The target is a DUF3717 domain-containing protein from Pseudomonas.

Target sequence: MTATVTVSIISRADLQDALVRCCDQHPASGNGHCLHPDAALMADLFGLMLHFRKDSTATADINPAIIAAFERWNKAE

Starting binder sequence: MDKKILEKFAEDIKELIKENGPLPEMLVVFARMVARELGSELTESEMEEVAEYTKKLKKEVAEELKNQ

All structures and binding effects described here are computed predictions, not measurements.

## Variant 1

Problem: Binder Leu16 (helix 1) and Val29 (helix 2) rest against target Phe46, while Met47 and, faintly, Glu48 (helix 3) touch the target's Gly30–Gly32 loop. What does Leu16Val/Val29Gly/Met47Ser/Glu48Leu do?

Solution: It is predicted to impair binding severely, leaving no reliable pose, so the starting design stays. Smaller side chains probably uncover Phe46, and glycine may loosen helix 2.

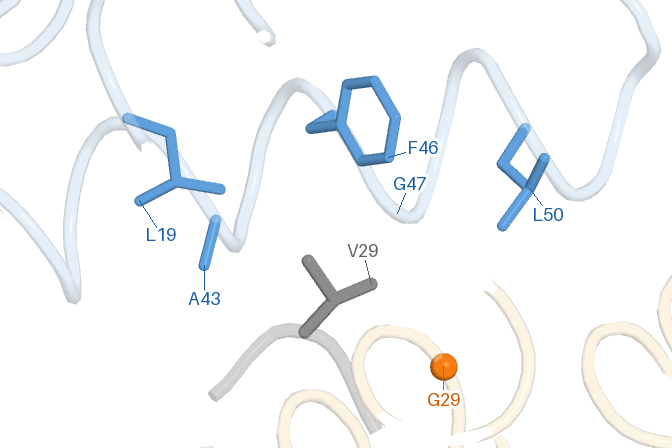
Val29Gly overlaid on the earlier pose, with the old side chain gray, the new residue orange, and target residues including Leu19 and Phe46 blue. The close-ups each come from a single predicted structure, whose polar contacts are dashed; the description keeps to bonds found in a majority of the models.

## Variant 2

Problem: Binder Glu25 (helix 2) hydrogen-bonds to target Gln16 and touches Leu19 and Val20. Binder Lys8, Pro24 and Glu44 graze target His51, Asp24 and Asn31, respectively. How does Lys8His/Pro24Lys/Glu25Tyr/Glu44Gln fare?

Solution: Predicted binding hardly changes, and the variant is dropped. His8 meets target His51, Lys24 forms a salt bridge with target Asp24, and Tyr25 touches target Val20. Losing the hydrogen bonds from binder Glu25 and Asn20 to Gln16 may cancel the gains.

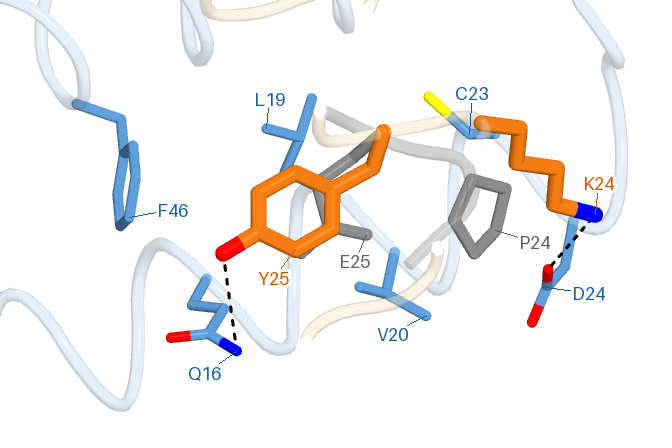
Glu25Tyr/Pro24Lys beside target Gln16, Val20 and Asp24.

## Variant 3

Problem: Binder Ala31 (helix 2) has no lasting contact, and Glu48 skims target Gly30 and Asn31. What follows from Ala31Met/Glu48Asn?

Solution: Binding is predicted to stay level, so neither is kept. Met31 only brushes target Gly32, Asn48 finds no steady partner, and binder Glu25 loses its hydrogen bond.

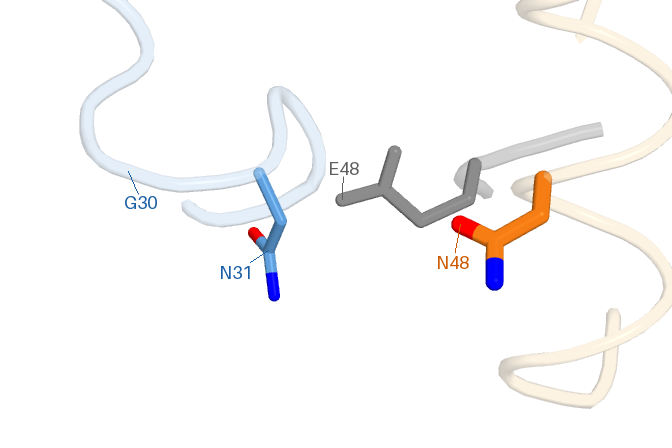
Glu48Asn near target Gly30 and Asn31.

## Variant 4

Problem: Binder Leu16 touches target Phe46, and Asn20 hydrogen-bonds to target Gln16. On helix 2, Arg32 pairs with target Asp44 and Met33 covers target Gly47. What about Leu16His/Asn20His/Arg32Trp/Met33Tyr?

Solution: The set is predicted to impair binding greatly and is discarded. No dependable pose emerges. Tryptophan cannot replace a salt bridge, and rigid rings may crowd the target helix.

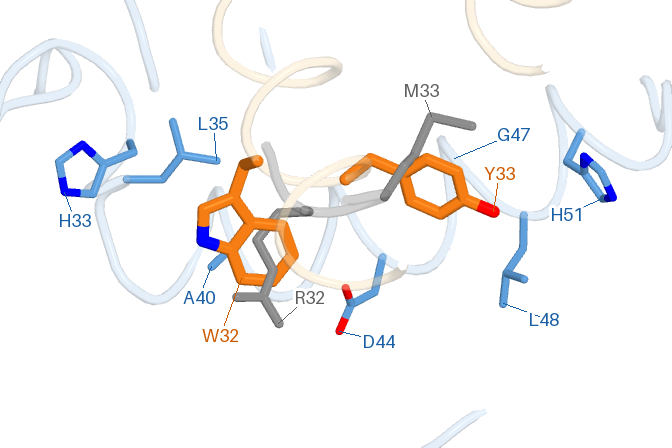
Arg32Trp/Met33Tyr with target Leu35, Asp44 and Gly47.

## Variant 5

Problem: Binder Glu25 contacts target Gln16, Leu19 and Val20, whereas binder Pro22 (loop), Ala31 and Lys59 (helix 3) lack steady partners. What does Pro22Ala/Glu25Trp/Ala31Met/Lys59Val do?

Solution: It is predicted to improve binding, and all four mutations carry forward. Trp25 spreads across target Gln16, Val20, Cys23 and Phe46, while Met31 grazes the target loop. A broad ring plausibly suits this largely nonpolar patch better than a charge, though its effect is not isolated.

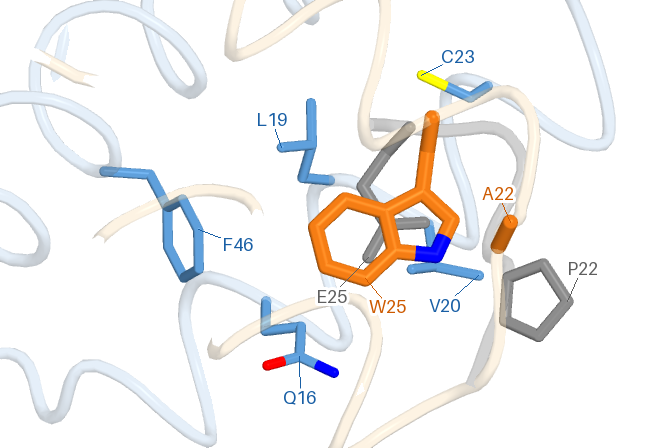
Glu25Trp/Pro22Ala with target Gln16, Val20, Cys23 and Phe46.

## Variant 6

Problem: On binder helix 1, Phe9 leans on target His51 and Glu15 has no steady contact. How does Phe9Tyr/Glu15Trp compare with the best design so far?

Solution: Predicted binding is similar, and the pair is set aside. Tyr9 retains the His51 contact, and Trp15 reaches target Leu50 without evident benefit.

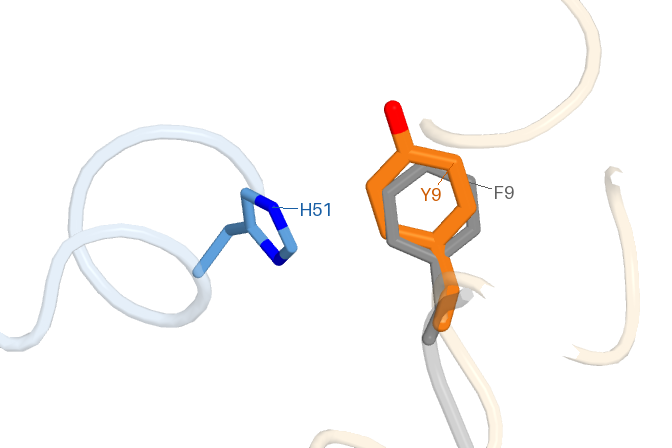
Phe9Tyr beside target His51.

## Variant 7

Problem: Binder Phe9, Val29 and Met33 touch target His51, Phe46 and Gly47, respectively, while binder Glu15 is unengaged. What comes of Phe9Leu/Glu15Gln/Val29Trp/Met33Leu?

Solution: This variant is rejected, as it is predicted to impair binding sharply. Its placement is uncertain, but tryptophan may be too large for the space valine fills.

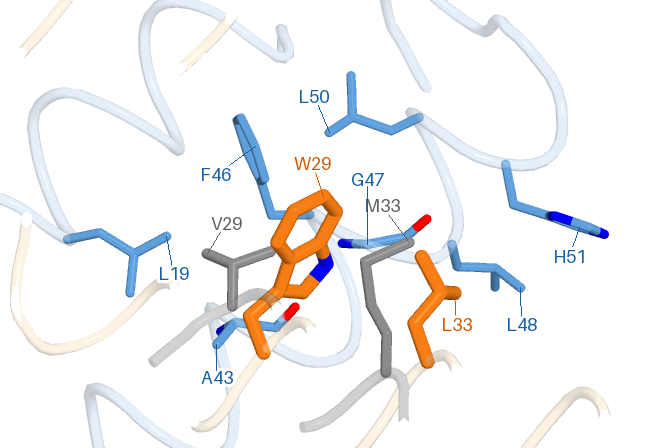
Val29Trp/Met33Leu among target Leu19, Phe46 and Gly47.

## Variant 8

Problem: Binder Asp12 (helix 1) touches target Leu50, hydrogen-bonds to His51 and pairs with Arg53. Binder Met33 lies over target Gly47. What does Asp12Glu/Met33Thr do?

Solution: It is predicted to impair binding heavily and is dropped. The binder shifts: Glu12 forms salt bridges with target Arg12 and Arg53 but loses His51, and Thr33 hydrogen-bonds to the Gly47 backbone. Binder Lys8, Leu16 and Arg32 lose packing, suggesting that the new polar links cannot offset a poorer fit.

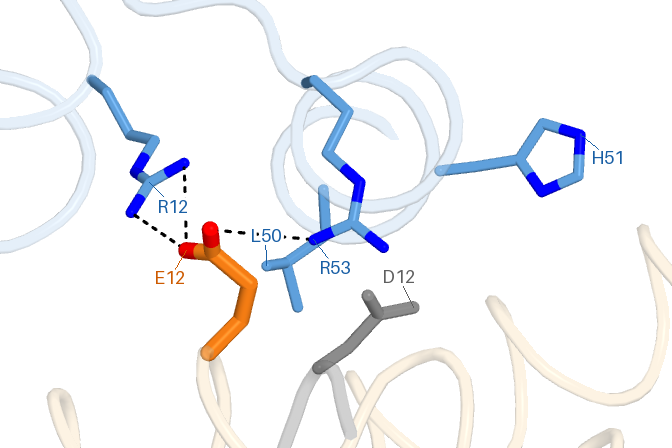
Asp12Glu with target Arg12, His51 and Arg53.

## Variant 9

Problem: On binder helix 3, Met47 now touches target His33, while binder Glu48, Lys55 and Lys58 lack steady contacts. How does Met47Ala/Glu48Asn/Lys55Glu/Lys58Ile fare?

Solution: The four are predicted to improve binding and are kept. Ala47 still meets His33, Asn48 hydrogen-bonds to target Asn31, and binder Met31 settles on target Gly32. Asn48 made no such bond in variant 3, so its smaller neighbor may let the target loop approach.

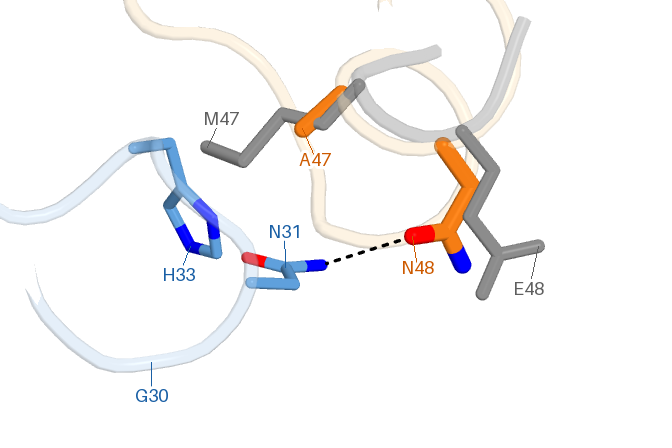
Met47Ala/Glu48Asn beside target Asn31 and His33.

## Variant 10

Problem: Neither binder Met26 (helix 2) nor Thr54 (helix 3) steadily touches the target. What is the effect of Met26Ala/Thr54Phe?

Solution: The pair is predicted to improve binding and carries forward. Neither new residue engages the target. Binder Leu42 gains contact with target His33, and binder Met33 loses target Leu50, an exchange that does not clearly explain the result.

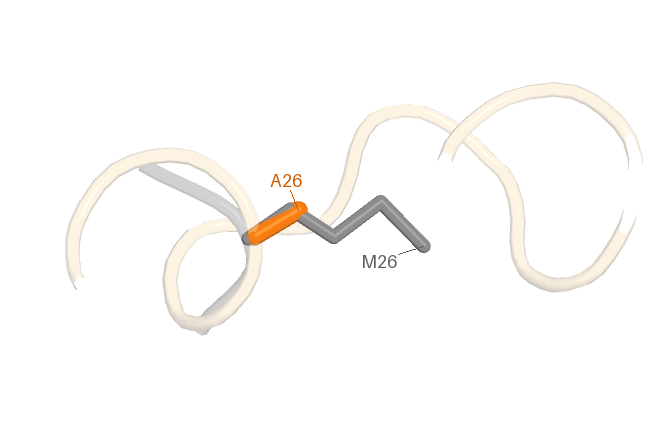
Met26Ala, with no target residue close enough to draw.

## Variant 11

Problem: Glu52, Val61 and Lys66 on binder helix 3 have no lasting target contacts. What does Glu52Ala/Val61Ala/Lys66Ala do?

Solution: Predicted binding is essentially unchanged, and the variant is not adopted. The alanines also lack target partners.

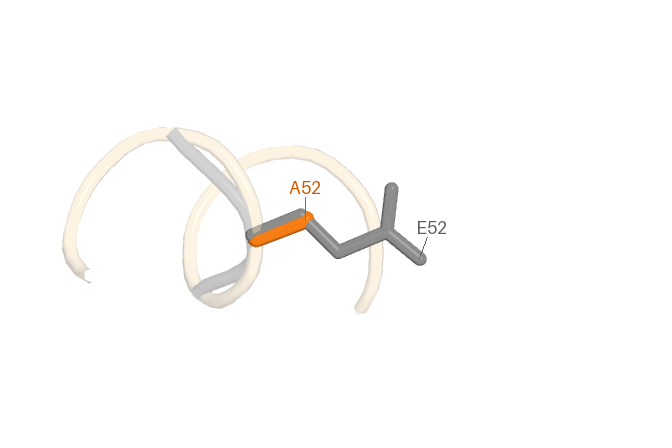
Glu52Ala, with no target residue in range.

## Variant 12

Problem: Binder loop residue Leu23 likewise has no lasting target contact. What happens with Leu23Met/Glu52Ala/Val61Ala?

Solution: Predicted to improve binding, this becomes the best design so far. None of the three engages the target, but binder Glu15 gains a salt bridge to target Arg53. Comparison with variant 11 suggests an indirect effect of Met23, although position 66 also differs.

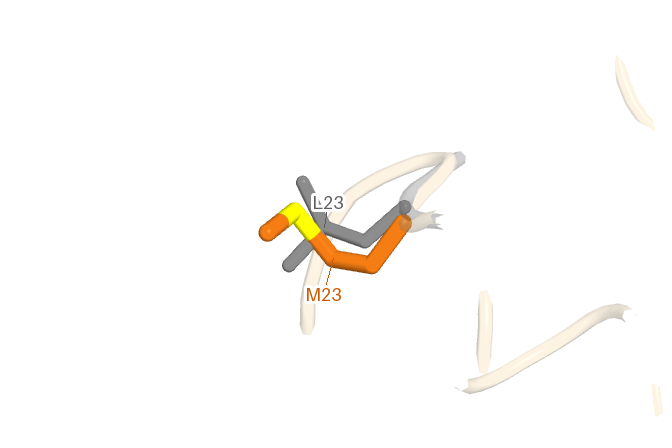
Leu23Met, with no target residue nearby.

## Variant 13

Problem: Binder Trp25 covers the patch around target Val20. Val28 (helix 2) grazes target Cys23 and Leu35, among others, and binder Leu42 (loop) and Glu44 (helix 3) brush target His33. What about Trp25Tyr/Val28Leu/Leu42Phe/Glu44His?

Solution: It is predicted to impair binding severely and is discarded, with no trustworthy pose. Tyrosine may cover too little of the patch, as in variant 2, and the larger residues elsewhere may crowd the target loop.

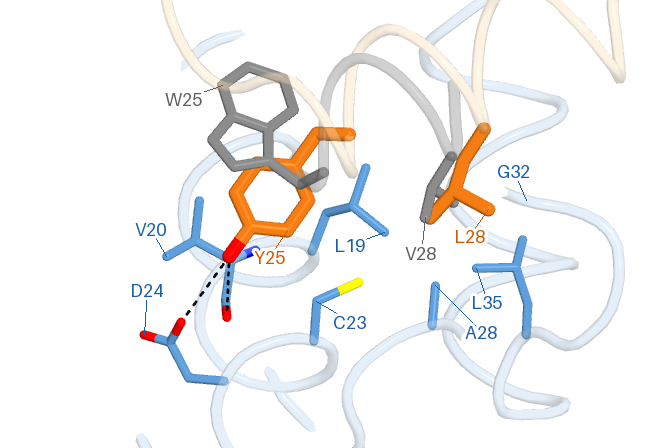
Trp25Tyr/Val28Leu near target Val20, Cys23 and Leu35.

## Variant 14

Problem: Binder Val29 sits against target Phe46, and binder Met31 against target Asn31. How does Val29Leu/Met31Leu fare?

Solution: Though conservative, the pair is predicted to impair binding greatly and is dropped. No clear pose forms. Together with the glycine and tryptophan variants, this suggests a tight size requirement at position 29, which is never mutated alone.

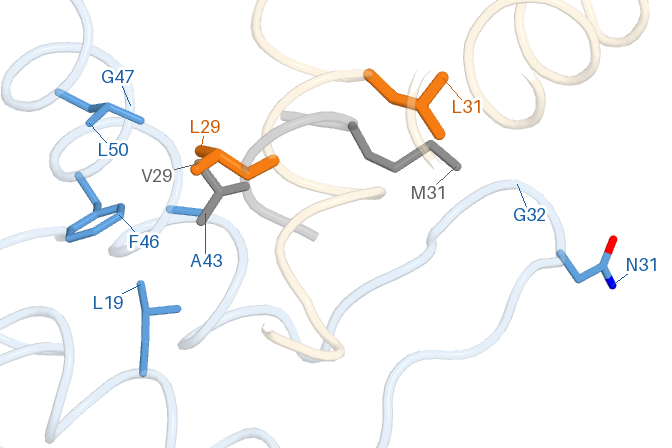
Val29Leu/Met31Leu with target Asn31 and Phe46.

## Variant 15

Problem: Binder Trp25 lies across target Val20 and Phe46, while helix 3 residues Ala47 and Ala51 meet target His33 and Asn31. What does Trp25Ala/Ala47Met/Ala51Glu do?

Solution: It is predicted to impair binding sharply and is not kept. The pose is unresolved. Alanine probably leaves the nonpolar patch bare, and glutamate may fit poorly against Asn31.

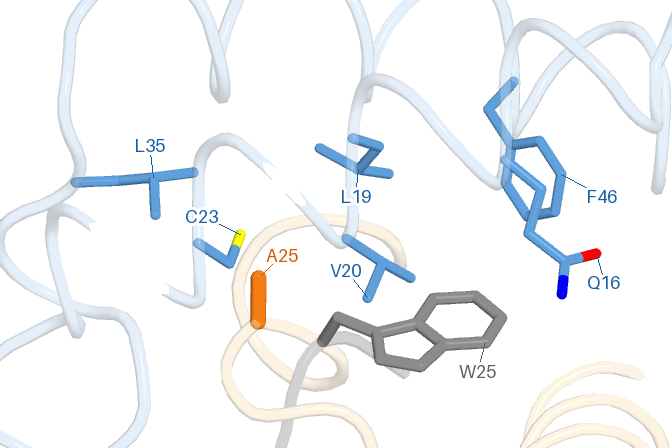
Trp25Ala facing target Val20, Cys23 and Phe46.

## Variant 16

Problem: Binder Arg32 runs along target Ala40 and Ala43 and pairs with Asp44, which binder Arg36 (helix 2) also touches. What follows from Arg32Thr/Arg36Gln?

Solution: These mutations are predicted to impair binding heavily and are rejected. The binder finds no settled position, plausibly because shorter, neutral side chains give up both packing and attraction to Asp44.

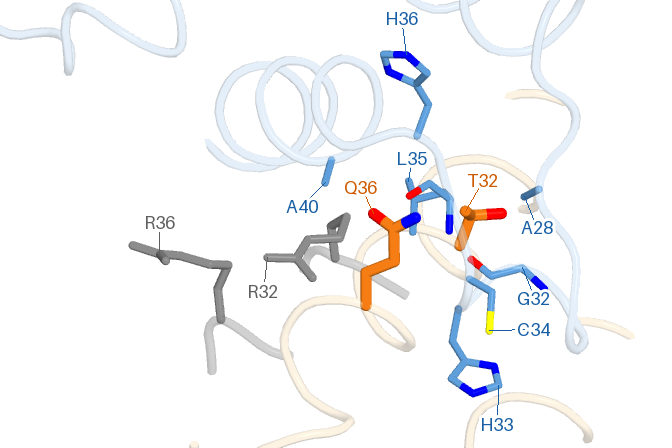
Arg32Thr/Arg36Gln overlaid on the earlier pose, near target Leu35 and Ala40.

## Variant 17

Problem: Binder Leu16 touches target Phe46 and Leu50, binder Trp25 also reaches Phe46, and Met33 covers target Gly47. How does Leu16Ile/Trp25Asn/Met33Tyr compare?

Solution: Predicted to impair binding severely, it is dropped without a reliable pose. Small, polar asparagine is probably a poor substitute for tryptophan, and tyrosine may again crowd Gly47.

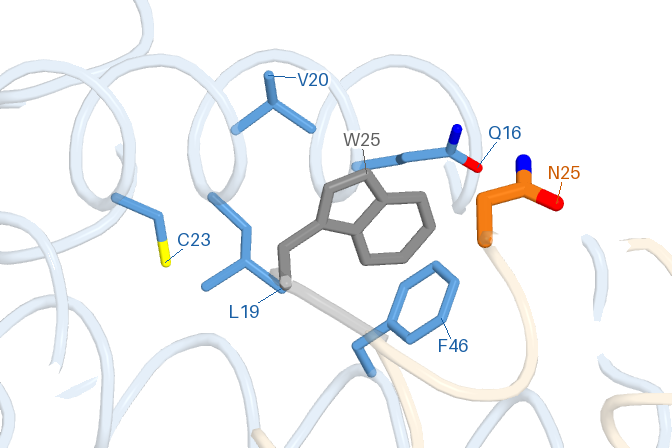
Trp25Asn overlaid on the earlier pose, beside target Val20 and Phe46.

## Variant 18

Problem: Binder Lys8 (helix 1) rests on target His51, Leu27 (helix 2) skims target Asn31, and Arg32 pairs with target Asp44. What does Lys8Ser/Leu27Ser/Arg32Ile do?

Solution: The trio is predicted to impair binding greatly and is set aside. Its contacts are uncertain, but removing the salt bridge is a likely cause, shared with variants 4 and 16.

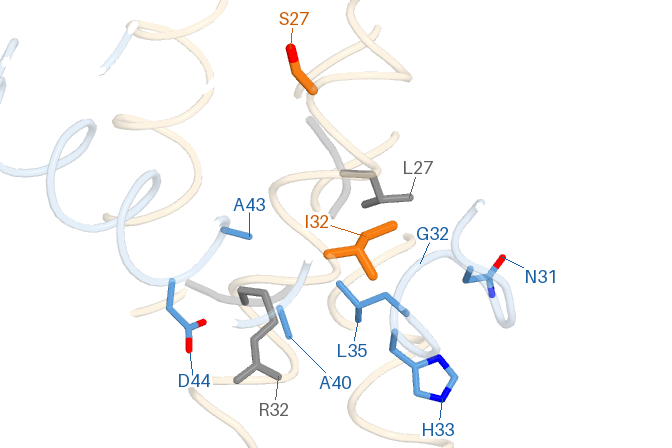
Arg32Ile/Leu27Ser overlaid on the earlier pose, with target Asn31 and Asp44.

## Variant 19

Problem: Binder Phe9 touches target His51, Trp25 covers the target's Val20 patch, and Met31 and Ala51 meet target Asn31. What comes of Phe9Tyr/Trp25Ala/Met31Leu/Ala51Glu?

Solution: It is predicted to impair binding sharply, yields no dependable pose and is discarded. Tyr9 is tolerated in variant 6, so losing the tryptophan or disturbing the packing around Asn31 seems more likely responsible.

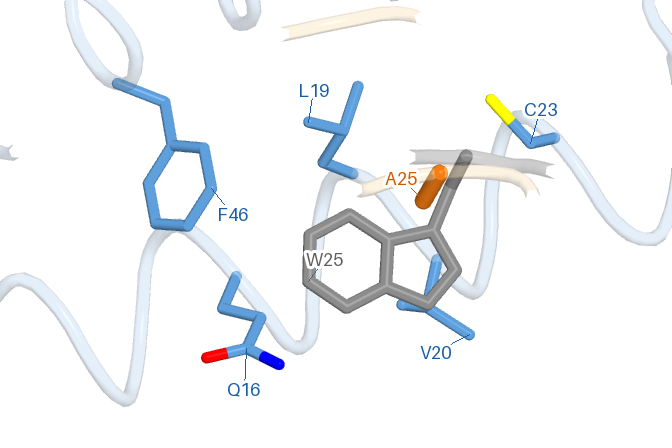
Trp25Ala with target Gln16, Val20 and Phe46.

## What the target wants

The best design overall is variant 12: MDKKILEKFAEDIKELIKENGAMPWALVVFMRMVARELGSELTESEANEVAAYFEKLIVEAAEELKNQ

It combines the mutations of variants 5, 9, 10 and 12 and is predicted to improve binding greatly over the start.

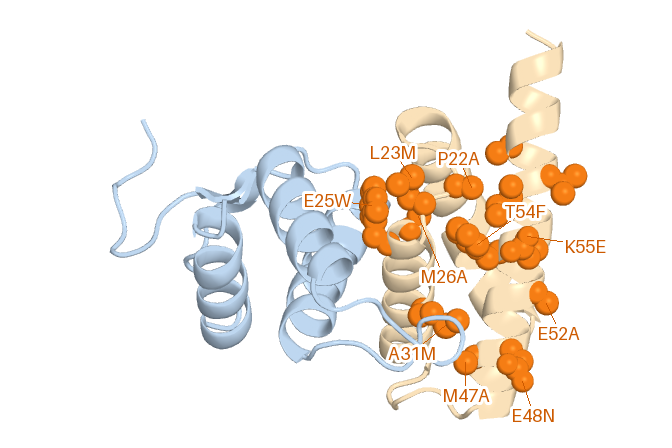
The final complex, with the target pale blue, the binder pale orange and side chains that differ from the start as orange spheres.

The predictions favor a nonpolar center around target Phe46, built from the binder's broad Trp25, compact Val29 and aliphatic Leu16, with flexible Met33 over target Gly47. Beside it, they favor positive Arg32 and Arg36 facing target Asp44.

On binder helix 1, Lys8, aromatic Phe9 and short, acidic Asp12 meet target His51, while Glu15 pairs with target Arg53 and Asn20 hydrogen-bonds to target Gln16. The target's Asn31–His33 loop appears to suit binder Met31, small Ala47 and Ala51, and polar Asn48.

Although the mutations come in groups, the predictions argue against shrinking Trp25, resizing Val29, replacing Met33 or removing the charge of Arg32.